Researcher: The target is the bacterial addiction module toxin RelE: MEVVYYFDNDLNLCPVKKYLELKDLNPDRKLRILAELDQKIEYVRQNDGRPMPPISEPLHNYSFFEIKTRKDRNIVIRVLYFRYKSQIVLLNAFEKPDNYNTTKEKKIIEKYYNLTNQYYNQFKLSPKNYEKYQ

The starting binder is a nanobody: EVQLVESGGGLVQPGRSLTLSCAASGFTFSRSLMGWYRQAPGKQRELVAAIYGILTYYADSVKGRFTISRDNAKNSIYLQMNSLRPEDTALYYCALILPPPSGSDYDDQAYWGQGTQVTVSS

How does it sit on the toxin?

Modeller: Structures and outcomes here all come from computation, not from experiment. Numbering runs sequentially along each chain, with no antibody scheme. The binder's three CDR loops lie along a target helix that offers a nonpolar patch at L31, L34 and A35, basic residues at R29 and R32, and acidic ones at E36, D38 and E42.

Researcher: The first round is L33Y in CDR1, where leucine rests against target L31, R32 and A35. What happens?

Modeller: The variant is predicted to bind worse than the start, so leucine stays. No reliable pose emerges, but the ring may be too bulky this close to the helix.

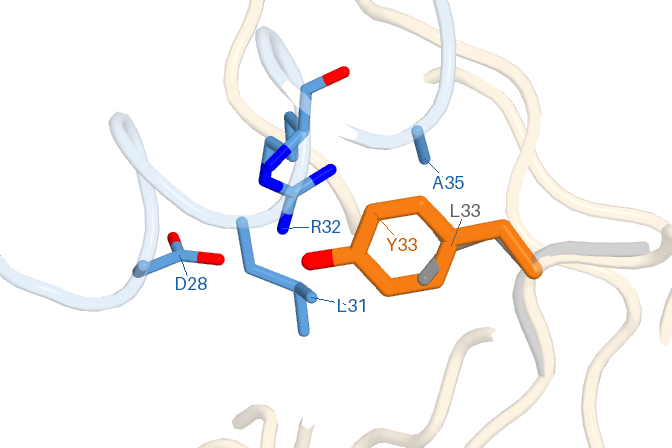
L33Y laid onto the earlier pose near target D28, L31, R32 and A35, with the old side chain gray, the new one orange and target residues blue. Throughout, dashed lines are the polar contacts of just the one model drawn; a bond that most other predictions lack is treated as absent in the text.

Researcher: In CDR3, D108 forms a salt bridge with target R32. What does D108P do?

Modeller: Predicted affinity is about the same, and the swap is not kept. Proline lies against that arginine, so packing may make up for the lost charge pair, or the bridge may contribute little.

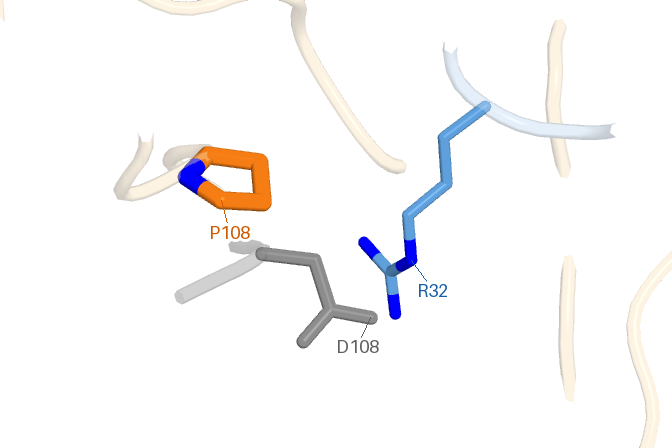
D108P beside target R32.

Researcher: What about Y57R in CDR2? The tyrosine leans on target P27 and D28.

Modeller: That is predicted to destabilize the complex severely, and it is discarded. The model cannot place the variant with confidence. A flat ring probably suits this end of the helix better than a flexible cation, despite the aspartate nearby.

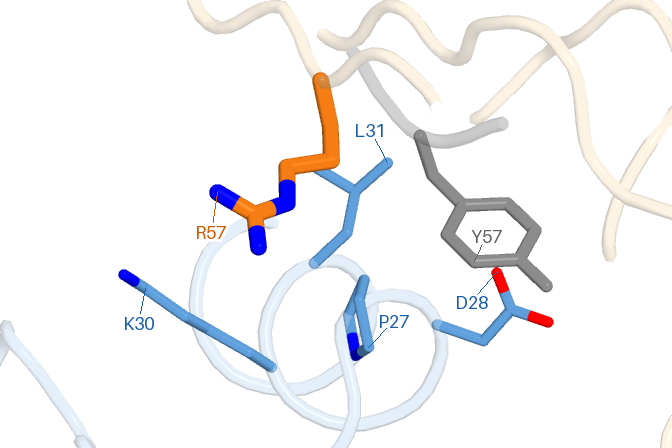
Y57R with target P27, D28, K30 and L31.

Researcher: Also in CDR2, L55 touches target L31 and L34. How does L55R fare?

Modeller: Predicted affinity decreases sharply, so the start remains the running best. The pose is uncertain, but pushing a charge against two leucines would plausibly spoil a hydrophobic contact.

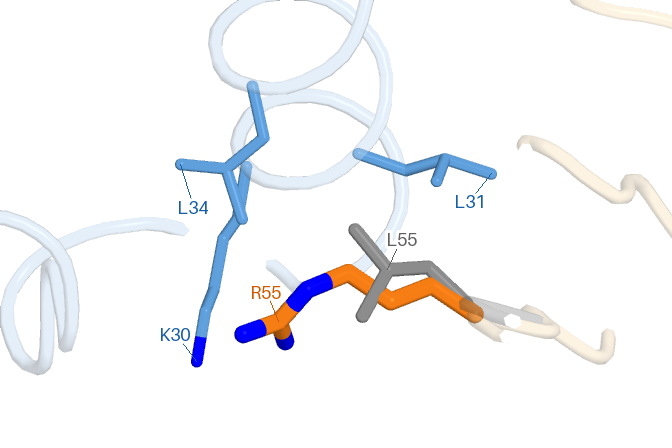
L55R laid onto the earlier pose, near target K30, L31 and L34.

Researcher: Y106E replaces a CDR3 tyrosine that sits against target R29. What follows?

Modeller: The predicted effect is roughly neutral, and tyrosine stays. Glutamate finds no lasting partner, and the pose shifts. Binder S102 gains a hydrogen bond to target E36, while binder L33 loses touch with target R32 and A35. These changes may cancel out.

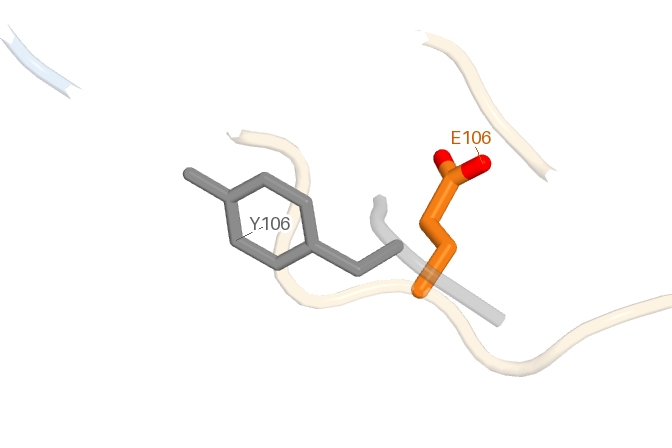
Y106E, with the old binder laid onto the new pose.

Researcher: Y52 in CDR2 contacts target A35, D38 and Q39, with a hydrogen bond to D38. And Y52W?

Modeller: It is predicted to bind far more weakly and is dropped. There is no trustworthy pose to inspect. Tryptophan is larger and lacks the hydroxyl, so it may lose both the fit and the hydrogen bond.

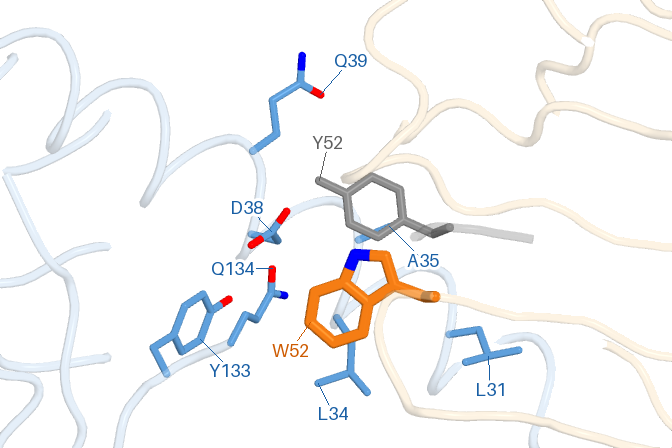
Y52W among target residues including A35, D38 and Q39.

Researcher: P99 in CDR3 lies against target E36. What comes of P99L?

Modeller: This swap is predicted to stabilize the complex, and the variant becomes the running best. Leucine reaches target A35 as well as E36, though binder L33 gives up target R32 and A35. The longer nonpolar side chain probably covers this part of the helix better.

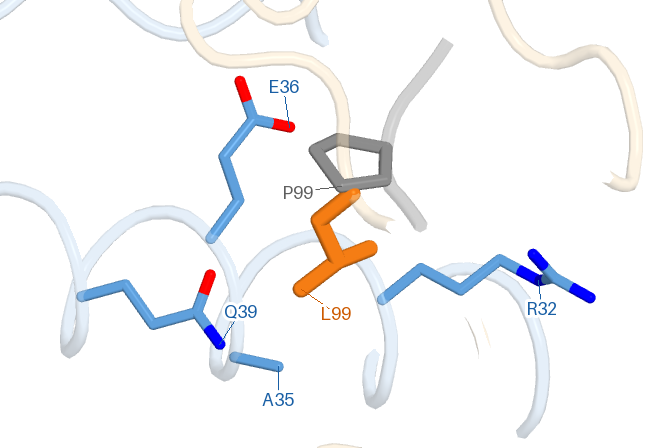
P99L with target R32, A35, E36 and Q39.

Researcher: In that design, CDR1's R31 forms salt bridges with target D38 and E42, packs against E42, and makes a backbone hydrogen bond with Q39 and another hydrogen bond to Q134. What does R31G do?

Modeller: The predicted effect is strongly negative, so arginine stays. The variant has no dependable pose. Glycine cannot pair with the acidic patch, which is the likely cost, and it may also loosen the loop.

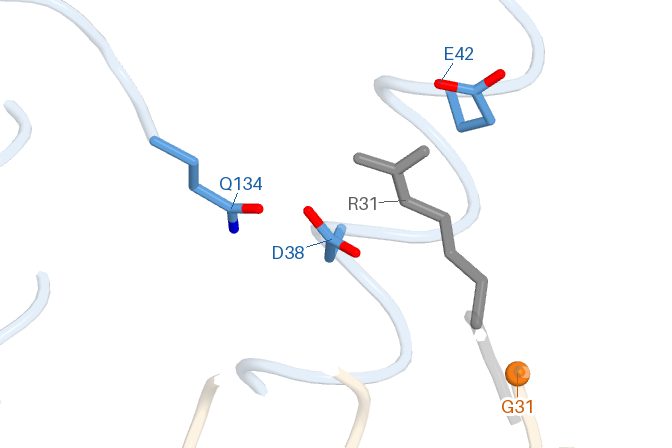
R31G with target D38, E42 and Q134.

Researcher: Binder L33 now touches only target L31. How does L33F compare?

Modeller: It is predicted to bind more weakly than the running best and is set aside. Its placement is unclear, but tyrosine and phenylalanine both lose here, which suggests the trouble is the ring's bulk more than the hydroxyl.

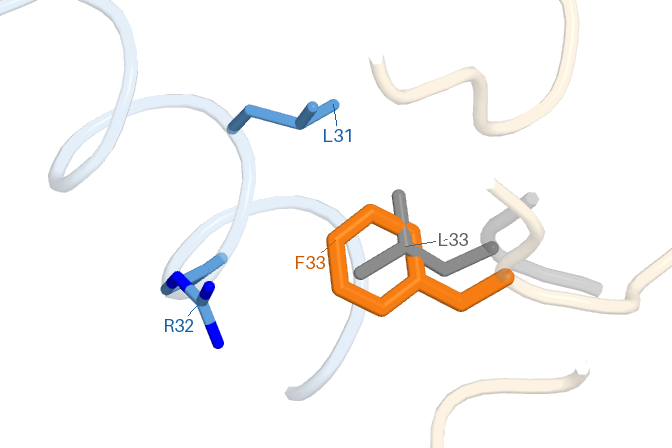
L33F beside target L31 and R32.

Researcher: S102 in CDR3 only grazes target E36. What about S102Y?

Modeller: Predicted affinity increases, and the swap is carried forward with P99L. The tyrosine merely brushes target Y43, which hardly explains the gain. Elsewhere, binder Y106 gains a hydrogen bond to the backbone of target R73, while binder D105 comes near the like charge of target E36. The loop may settle more favorably overall.

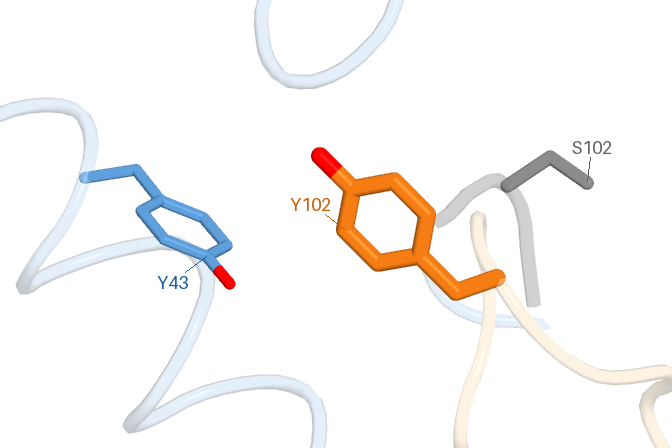
S102Y near target Y43, with the old binder laid onto the new pose.

Researcher: G53 in CDR2 has no consistent contact with the target. What happens with G53K?

Modeller: The variant is predicted to bind more tightly, making it the running best. Lysine forms a salt bridge with target D38, and binder R31 loses its own bridge to that residue. Giving target D38 and E42 a separate positive partner each may be better than sharing one arginine.

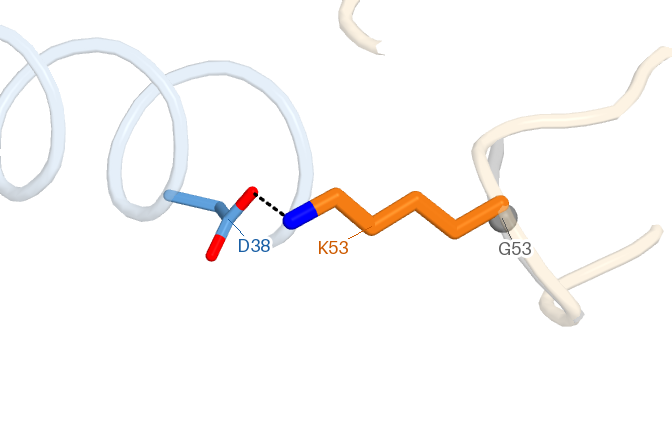
G53K beside target D38.

Researcher: A110 in CDR3 also lacks a steady target contact. How does A110Y turn out?

Modeller: The predicted effect is negative, so alanine stays. The new ring just skims target R32. Binder Y102 gains contact with target K68, but binder P100 and D105 both draw away from target E36. Losing the proline's packing may outweigh the new contact and the eased repulsion.

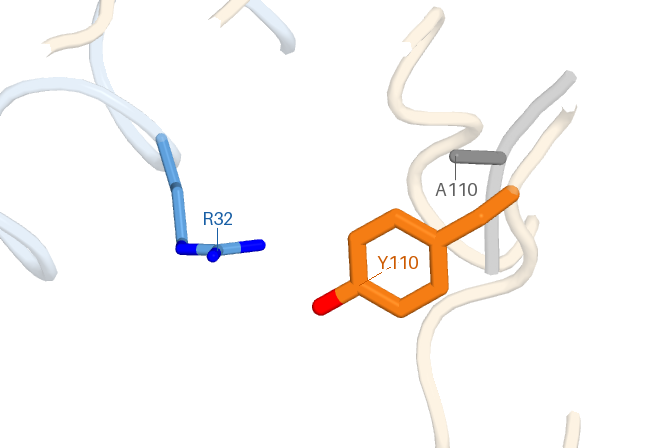
A110Y near target R32.

Researcher: In the running best, P100 of CDR3 rests on target E36. And P100D?

Modeller: Predicted affinity decreases, and proline is retained. Aspartate scarcely reaches target E36, binder R31 loses its salt bridge to target E42, and binder D105 is no longer close to E36. An acid facing an acid, or the loss of proline's rigidity, could unsettle the interface.

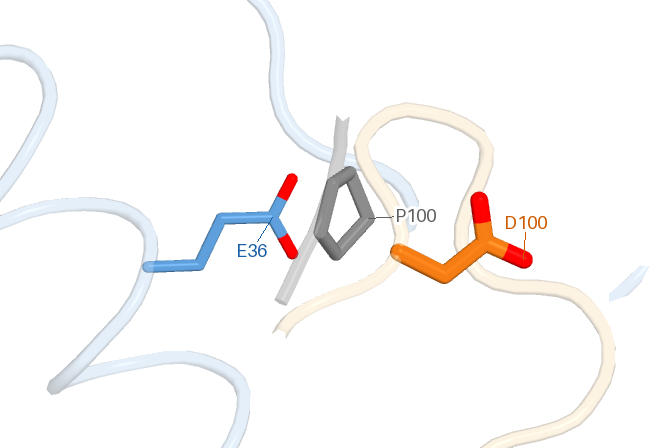
P100D beside target E36.

Researcher: What does D107E do, at a CDR3 position with no regular target partner?

Modeller: Predicted binding is essentially unchanged, and the swap is not adopted. Glutamate finds no partner either, so a longer side chain of the same charge probably matters little.

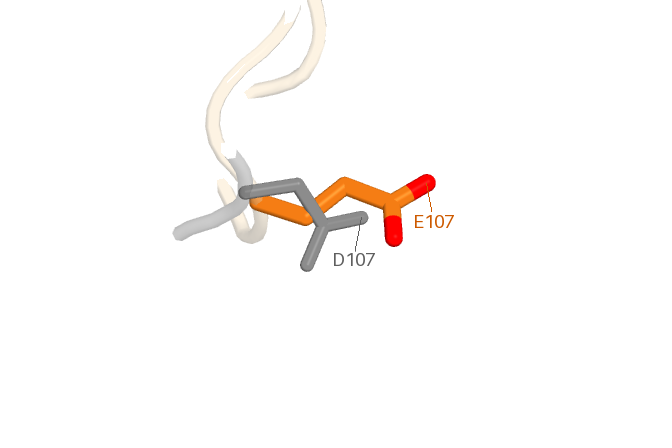
D107E, with no target residue close enough to draw.

Researcher: D105 in CDR3 lies against target R70 and near the negative charge of target E36. What about D105S?

Modeller: It is predicted to bind about equally well, so the running best stands. Serine makes only a glancing contact with target R29. Relief from repulsion may offset the lost packing.

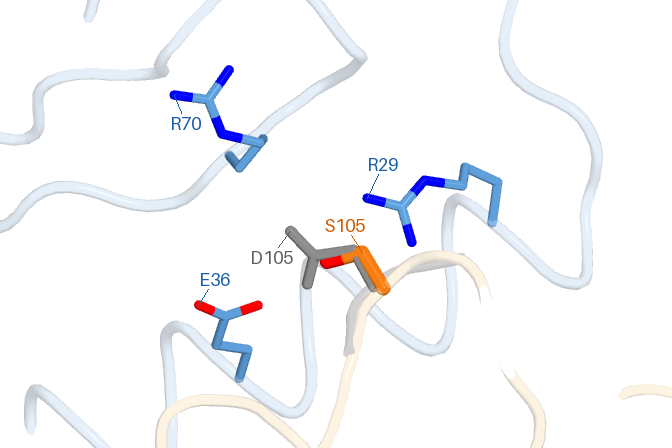
D105S with target R29, E36 and R70.

Researcher: Which design is best overall?

Modeller: The one carrying P99L, S102Y and G53K. It is predicted to bind far better than the start, with moderate confidence in the modelled interface.

Its sequence is: EVQLVESGGGLVQPGRSLTLSCAASGFTFSRSLMGWYRQAPGKQRELVAAIYKILTYYADSVKGRFTISRDNAKNSIYLQMNSLRPEDTALYYCALILLPPYGSDYDDQAYWGQGTQVTVSS

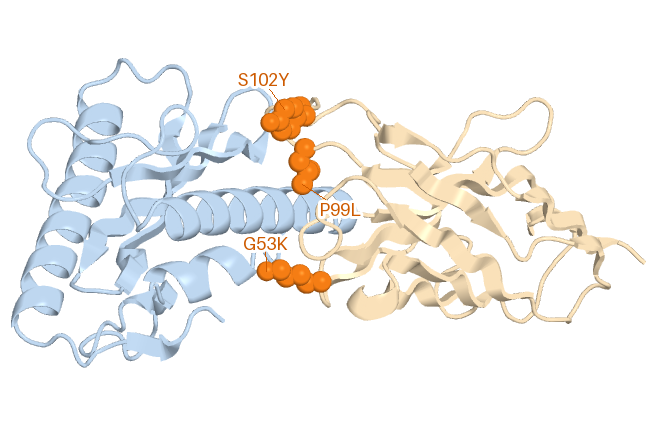
The final complex, with the target pale blue, the binder pale orange and the side chains from G53K, P99L and S102Y as orange spheres.

Researcher: So what does this target want from a binder?

Modeller: The predictions favor positive side chains at binder positions 31 and 53, facing target E42 and D38, and a tyrosine at 52 that packs on the helix and hydrogen bonds to D38. They favor leucines at binder 33, 55 and 99 over the target's L31, L34 and A35 patch, with binder Y57 against target P27 and D28. In CDR3, proline at 100 and tyrosine at 102 are preferred, the latter perhaps indirectly, while the swaps tried at 105 through 108 make little difference.

On the binder, the predictions argue against arginine at 55 or 57, aromatic rings at 33, tryptophan at 52, tyrosine at 110, aspartate at 100, and stripping the side chain from 31.